Mutating a minibinder against a Ferrimonas thioredoxin family protein

The surface this binder covers on its target, a thioredoxin family protein from Ferrimonas, is made of a loop in the N-terminal part of the chain, a short helix and a strand near the C-terminus. It mixes nonpolar side chains with charged ones and exposed backbone. The 64-residue binder starts with its third helix across this surface and its proline-rich N-terminal loop beside the strand.

Target sequence: MKAWRYLLAAGLLWLPVLGAAEEAEAPQLLGYEHKNLRSGEVTDLTALKGKPVAMMFFEPDCSWCIKQARLFAGLQEQCQQQFSTVLLGVHGKQIALKRTLFDLGVKLPAYQASKALLHDMGGIPATPIMLITDEQGRYRRYFRGMTEQEQLTPLLCG

Starting binder: QPPPPPFDRASRRRYRELLRRFQRAAARNGEEGAAREFTEEELDELYALSLLWGLFERQRRRAR

A model of the two together, with the target as the first chain:
Amino acid sequence: MKAWRYLLAAGLLWLPVLGAAEEAEAPQLLGYEHKNLRSGEVTDLTALKGKPVAMMFFEPDCSWCIKQARLFAGLQEQCQQQFSTVLLGVHGKQIALKRTLFDLGVKLPAYQASKALLHDMGGIPATPIMLITDEQGRYRRYFRGMTEQEQLTPLLCG
Amino acid sequence: QPPPPPFDRASRRRYRELLRRFQRAAARNGEEGAAREFTEEELDELYALSLLWGLFERQRRRAR
């Protein structure tokens, strides 16, 4: 008898896996509070539940972030607002992030990324980085670097 | 860009396997030395898994 088959079954019964990763949900991404770069108010993003959210991280002096943000704004319009885009500023003081936001030239909601989110992500190694949620605000996918419309459309406009 | 790791047990197990391998190599030769023991594809996979599973684990510890 190959004991590993019994150990596998018994191991599942011995492990609190019933309450662990197998039965857990993907990380909730919309519950972090961020300072709004336009209004100065601190709020979470849970009001965006109900459709996919593209969370785009940007930093001062990031030219690819400009192109990426404008792509999201155009795609959002093209897709009849079936997803939301939010901009999350990193690696800079509020004044530098506000200047960068002005240069982006988009009307998308923009925040200074909370320290809690950045800690839980392990930092942001480069920008742009995008986190894509499902309709309940749970992690679905990430992209690192400039990402084309063809890769984004199936996730955001479908 | 390659498809993301799924949120399941096999993916989590793969994350732990690659992370342990990287940490053992880093203990021997530092992080740069460890990275040289990995292919670019393995490093990309580890980064993708680390984002998902690291985020999951840190978020749960914060929530207590």

All structures and outcomes here are computed, not measured, with each effect resting on how a structure prediction rates the interface. Each step mutates the incumbent, the best binder so far, and is compared with it.

The first step makes R9A and L46F, at binder positions with no steady target contact. The predicted effect is neutral, and the starting design remains the incumbent. Neither new side chain finds a lasting partner, which probably explains the indifference.

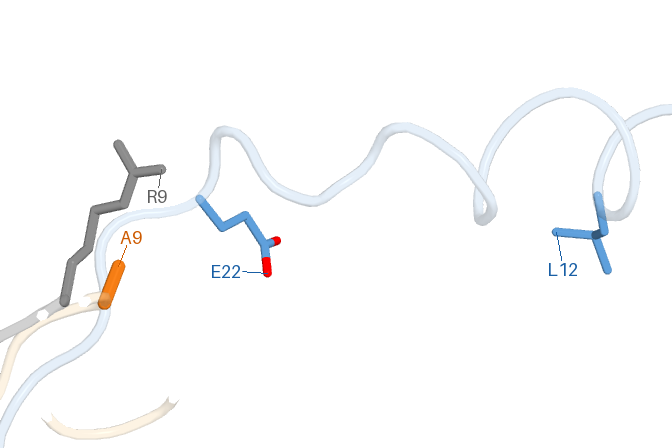
R9A near the target's Leu12 and Glu22, with the old side chain gray, the new one orange and target residues blue. Here and below, any dashes link polar atoms that lie close in one sampled model; the text follows the consensus of the predictions, so the two can differ.

Next come P2S, R9K and L52E. The binder's Pro2 makes a backbone hydrogen bond to the target's Arg141, Arg9 is free, and Leu52 rests on the target's Pro27 and Tyr139. The result is a large predicted loss, and the binder can no longer be placed reliably. A carboxylate against two rings is the likeliest cost, though it is not tested alone.

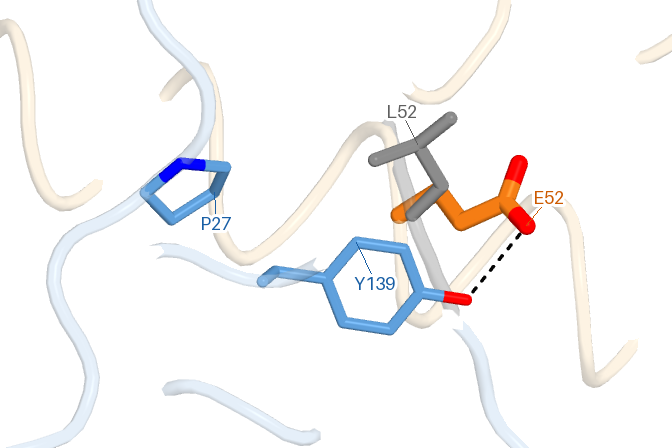
L52E with the target's Pro27 and Tyr139.

F7H, F56M and R62K follow. The binder's Phe7 lies along the target's Ala24 to Ala26, Phe56 covers its Ala24 and Pro27, and Arg62 touches its Ala116 and pairs with its Asp120. This variant is expected to be a weaker binder. In a shifted pose, His7 keeps only the target's Ala24, Met56 only Pro27, and Lys62 only the salt bridge. Thinner packing at all three positions may account for it.

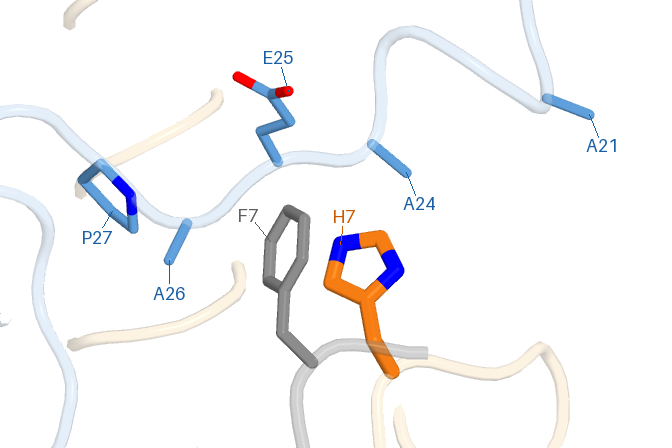
F7H with the target's Ala24, Glu25, Ala26 and Pro27.

The fourth step pairs P6G, at a proline with no steady contact, with F56W, at the ring covering the target's Ala24 and Pro27. This is a predicted gain, and both mutations enter the incumbent. Trp56 keeps the same partners, while Gly6 brushes the target's Tyr139 to Arg141. As the pose shifts, the binder's Pro5 backbone bonds to the target's Tyr139 and its Tyr47 to the target's Gly123 backbone, although Gln1 loses its hydrogen bonds. Glycine may let the loop settle against the strand, but the larger indole could also contribute.

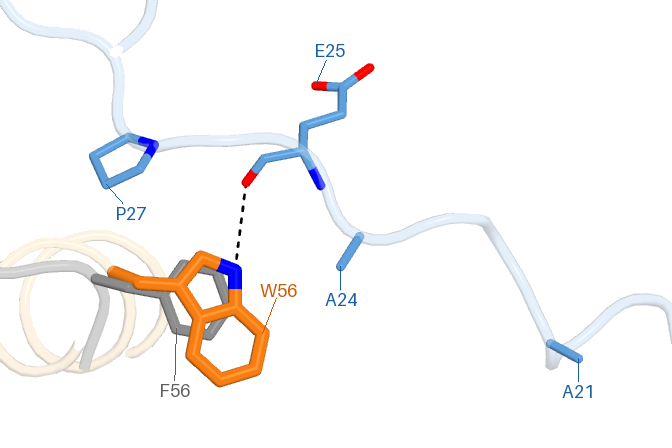
F56W with the target's Ala24, Glu25 and Pro27.

F7M, Y47S and L55W are tried together. The binder's Phe7 spans the target's Ala24 to Pro27, Tyr47 bonds to its Gly123 and lies on its Pro125 and Tyr142, and Leu55 sits among its Pro27, Asp120 and Met121. The set is predicted to destabilize the complex severely, and no dependable arrangement emerges. Two aromatic contacts are given up while a bulky ring enters a leucine's space, and any of these could be responsible.

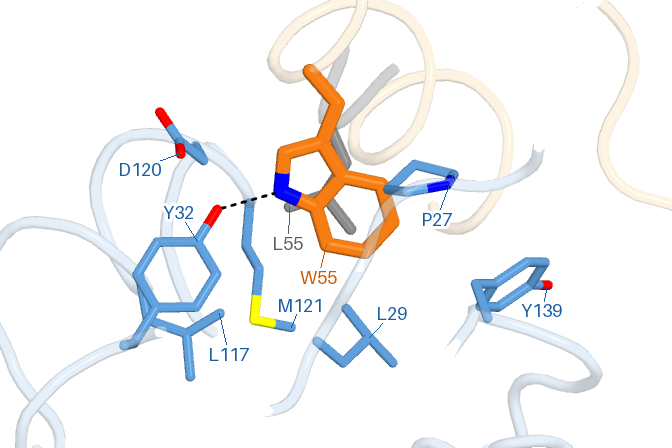
L55W amid the target's Pro27, Tyr32, Asp120 and Met121.

The sixth step makes P4I, G6A and L52Y. The binder's Pro4 touches the target's Arg141 and Phe143, Gly6 grazes the strand, and Leu52 meets the target's Pro27 and Tyr139. The predicted effect is negative. Tyr52 adds the target's Ala26, but Ile4 loses Phe143, Ala6 has no steady contact, and the binder's Pro5 gives up its backbone bond. The loosened loop seems to outweigh the extra packing.

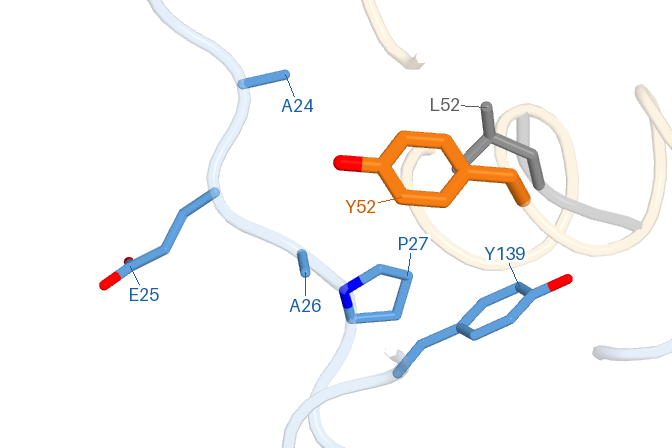
L52Y with the target's Ala26, Pro27 and Tyr139, the old binder laid onto the new pose.

L52I and R58Q alter the third helix, where Leu52 bridges the target's Pro27 and Tyr139, and Arg58 lies on the target's Asp120 and bonds to its backbone. A predicted loss follows. Ile52 reaches only Tyr139, and Gln58 still touches Asp120 but makes no hydrogen bond. Both replacements plausibly lack the reach of the originals.

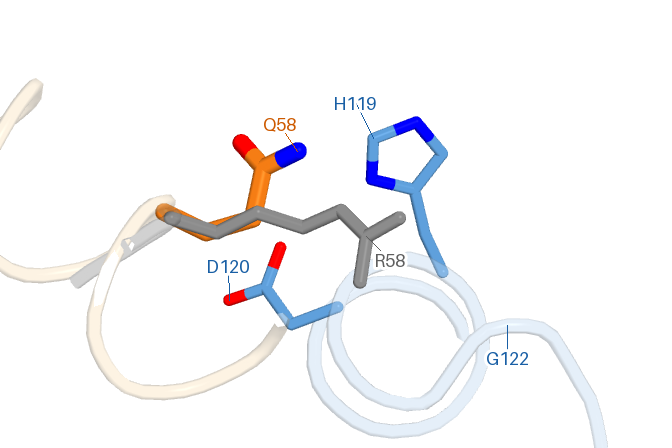
R58Q with the target's His119, Asp120 and Gly122.

The eighth step combines P4V, P5E and R9A. The binder's Pro4 rests on the target's Arg141 and Phe143, Pro5 bonds through its backbone to the target's Tyr139, and Arg9 is free. The variant is expected to be a stronger binder and becomes the incumbent. Val4 takes over the bond to Tyr139, Glu5 lies against Arg141, and Gly6 forms a backbone-to-backbone hydrogen bond with the target's Arg140. The binder's Asp44 also gains a bond to the target's Tyr142, while Phe7 and Leu52 shed some packing. Removing two rigid prolines likely lets the loop realign along the strand. R9A made no evident difference earlier.

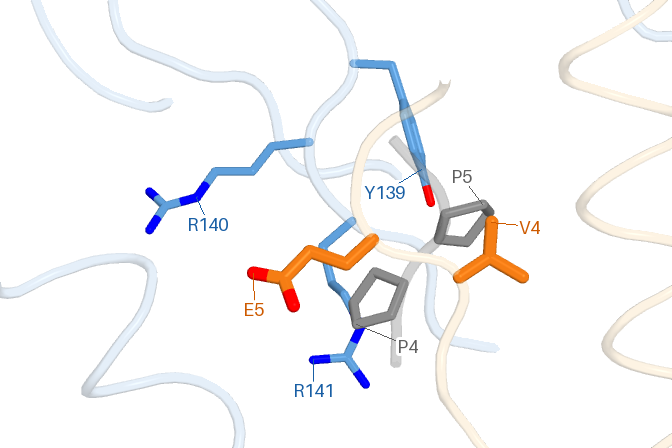
P4V and P5E with the target's Tyr139, Arg140 and Arg141, the old binder laid onto the new pose.

D44L and L51I come next. The binder's Asp44 bonds to the target's Tyr142 and forms a salt bridge with its Arg144, while Leu51 touches its Met121. The predicted effect is strongly negative. Leu44 merely leans on Arg144, Ile51 adds Tyr142, and the shifted pose loses the backbone bonds of the binder's Val4 and Gly6. Leaving the arginine without an acidic partner is a plausible cause.

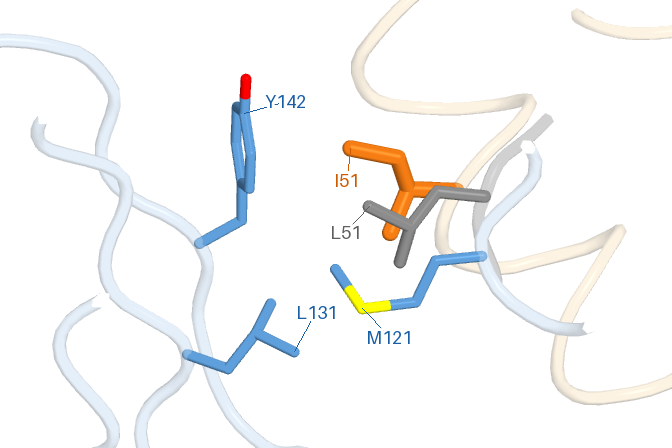
L51I with the target's Met121, Leu131 and Tyr142.

The tenth step makes G6A and R58M, at binder residues that bond to the backbone of the target's Arg140 and Asp120, respectively. The pair is predicted to destabilize the complex greatly. Ala6 comes away from the strand, and Met58 lies against the target's Pro27, Tyr32 and Asp120 in an altered pose. Nonpolar contact apparently does not make up for the lost hydrogen bonds.

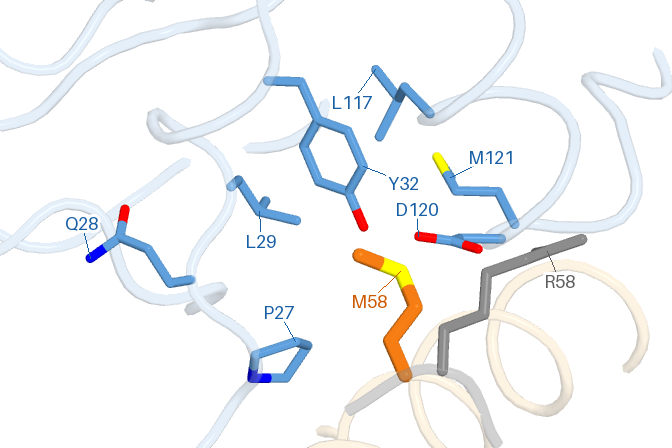
R58M with the target's Pro27, Tyr32 and Asp120, the old binder laid onto the new pose.

In R16L, Q23V and R62N, the binder's Arg16 and Gln23 only skim the target's Val17 and Leu13, while Arg62 pairs with its Asp120. This is expected to be a much weaker binder, and its position on the target is uncertain. Short, neutral asparagine cannot supply the salt bridge, which may matter most, though the first-helix mutations could share the blame.

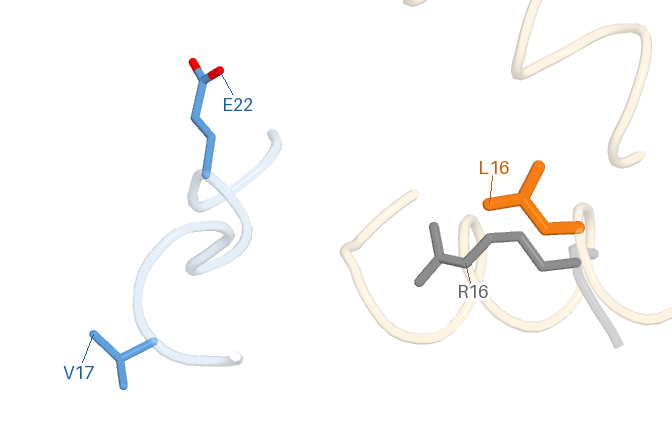
R16L near the target's Val17 and Glu22.

D44E lengthens the binder's acid facing the target's Tyr142 and Arg144, and R60H replaces an arginine with no steady contact. The outcome is a large predicted loss. Glu44 keeps the hydrogen bond and salt bridge but stops packing on Tyr142, and His60 grazes the target's Glu25. The binder's Arg58 moves its bond from the target's Asp120 backbone to His119. The longer acid may displace the helix, but these small changes do not readily explain so large a drop.

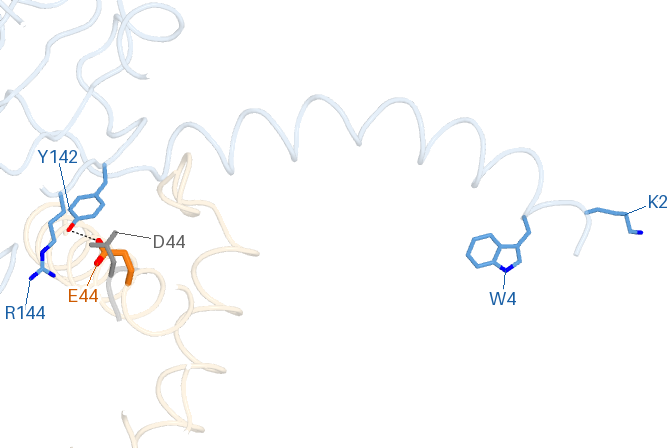
D44E with the target's Tyr142 and Arg144.

The thirteenth step makes V4I, Y15E and L51I. The binder's Val4 bonds through its backbone to the target's Tyr139, Tyr15 brushes its Leu15, and Leu51 touches its Met121. The predicted effect is negative. Ile4 lies on the target's Tyr139 and Arg140 without that bond, Glu15 is free, and Ile51 again adds Tyr142. The bond to Arg140 passes from the binder's Gly6 to Glu5, and Asp44 loses Tyr142, suggesting that the loop has slipped into a less favorable alignment.

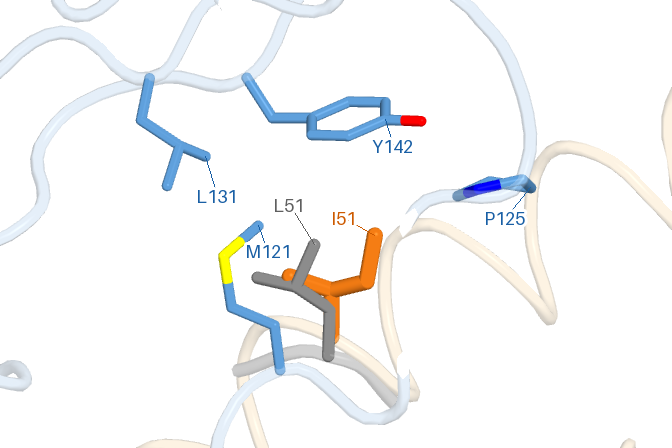
L51I with the target's Met121, Pro125 and Tyr142.

R12Y, Y47W and L55D follow. The binder's Arg12 skims the target's Ala24, and Tyr47 bonds to its Gly123 while covering its Pro125, Ile129 and Tyr142. Leu55 is lodged among the target's Pro27, Tyr32, Asp120 and Met121. The variant is expected to be a far weaker binder, with no trustworthy placement. Aspartate would bring a charge into a largely nonpolar site beside another acid, and tryptophan may crowd position 47.

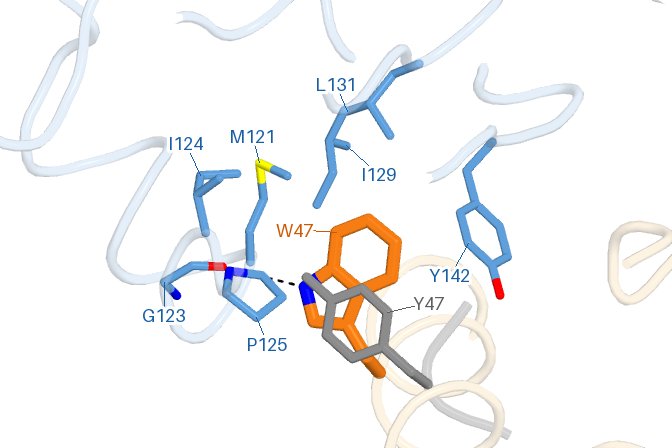
Y47W with the target's Gly123, Pro125, Ile129 and Tyr142.

The fifteenth step makes E31P, E40D and Y47F. The binder's Glu31 touches the target's Ala10, Glu40 is free, and Tyr47 has the partners just described. A large predicted loss results. Phe47 keeps the target's Pro125 and Tyr142 but loses Ile129 and the bond to Gly123, while Pro31 and Asp40 make no steady contact. Position 47 may need a polar group, although proline could also disrupt the second helix.

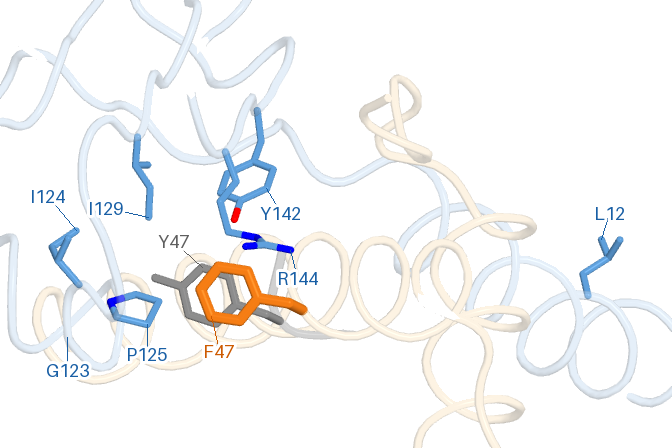
Y47F with the target's Gly123, Pro125, Ile129 and Tyr142.

F7Y, A35L and E41N change the binder's Phe7, on the target's Ala26 and Pro27, its Ala35, on the target's Tyr6, and its uninvolved Glu41. Together they are predicted to destabilize the complex badly. Tyr7 spreads over the target's Ala24 to Pro27 and Tyr139, Leu35 engages its Arg5, Tyr6 and Ala9, and Asn41 stays free. However, the binder's Glu5 and Gly6 let go of the strand. The added contacts seem a poor exchange for that attachment.

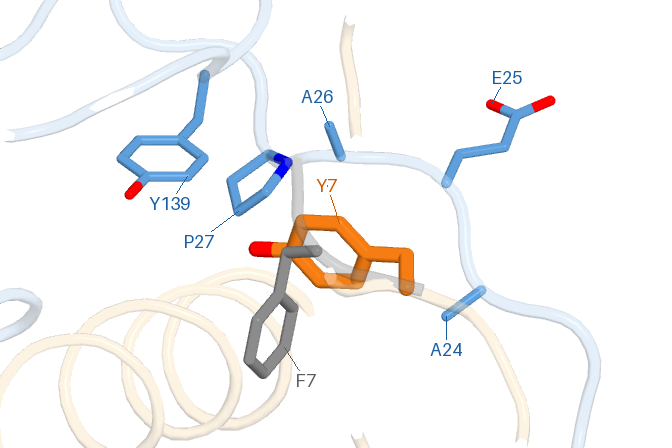
F7Y with the target's Ala24 to Pro27 and Tyr139.

The seventeenth step makes D8N, Y47E and L51I. The binder's Asp8 is free, Tyr47 bonds to the target's Gly123 and covers its Pro125, Ile129 and Tyr142, and Leu51 touches its Met121. The predicted effect is positive, and all three mutations join the incumbent. Glu47 lies on the target's Pro125, bonds to Tyr142 and forms a salt bridge with Arg144, taking over from the binder's Asp44. Ile51 spans the target's Met121, Pro125 and Tyr142, and Asn8 is free. Position 47 may be the better place for the acid, with isoleucine covering some of the surface tyrosine left. L51I also appeared in two predicted losses, so its own contribution is unresolved.

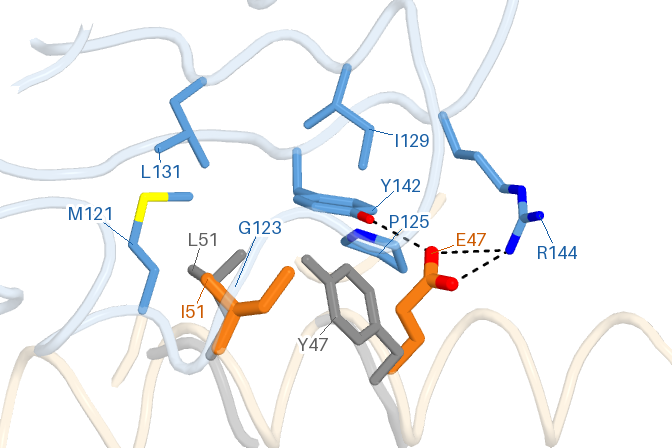
Y47E and L51I with the target's Met121, Pro125, Tyr142 and Arg144.

G6N, E40D and I51F are then tried. The binder's Gly6 bonds to the target's Arg140 backbone, Glu40 is free, and Ile51 sits on the target's Met121, Pro125 and Tyr142. This brings a large predicted loss. Phe51 adds the target's Ile129, but the pose shifts, Asn6 leaves the strand and Asp40 finds no partner. As with alanine, a side chain at position 6 may prevent the close backbone approach, and the ring at 51 may be too bulky.

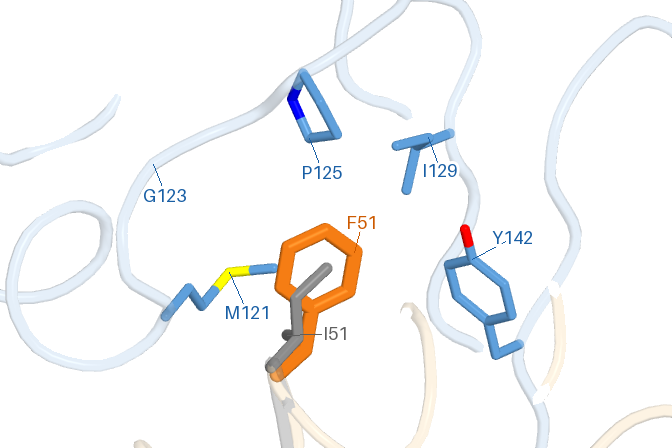
I51F with the target's Met121, Pro125, Ile129 and Tyr142.

The best design is the incumbent from step seventeen, carrying P4V, P5E, P6G, D8N, R9A, Y47E, L51I and F56W. It is expected to be a much stronger binder than the start, and its interface is predicted with confidence.

Final binder: QPPVEGFNAASRRRYRELLRRFQRAAARNGEEGAAREFTEEELDELEALSILWGLWERQRRRAR

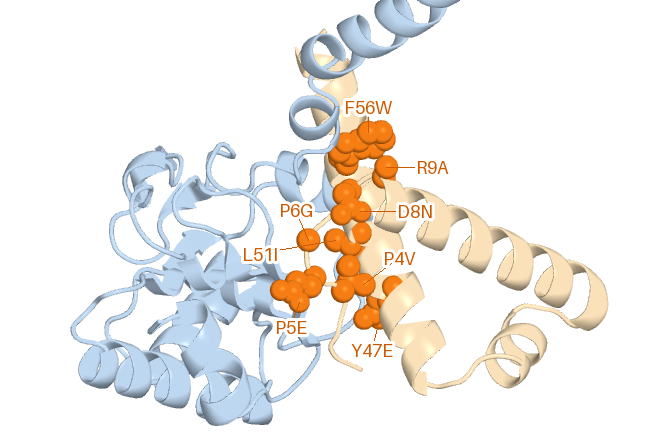
The whole final complex, with the target pale blue, the binder pale orange and the side chains that differ from the start as orange spheres.

With the caveat that every step changed several residues, the predictions favor a binder whose loop makes backbone hydrogen bonds to the target's Tyr139 and Arg140, using valine at 4 and glycine at 6, with glutamate at 5 against Arg141 and phenylalanine at 7 on Pro27 and Tyr139. On the third helix they favor medium-sized aliphatic residues: Ile51 on the target's Met121, Pro125 and Tyr142, Leu52 on its Tyr139, and Leu55 among its Pro27, Tyr32 and Met121. Tryptophan at 56 is carried along but has no steady contact in the final complex.

Around this core, the predictions favor an acid facing the target's Tyr142 and Arg144, best supplied here by Glu47, and arginines at 58 and 62 for the backbone and carboxylate of its Asp120. The binder's Gln59, never varied, bonds to the target's Gln28 backbone and Tyr32. The predictions argue against a side chain at 6, acids at 52 or 55, aromatic rings at 51, 52 or 55, shorter residues at 58 or 62, and extra packing that costs the loop its hold on the strand.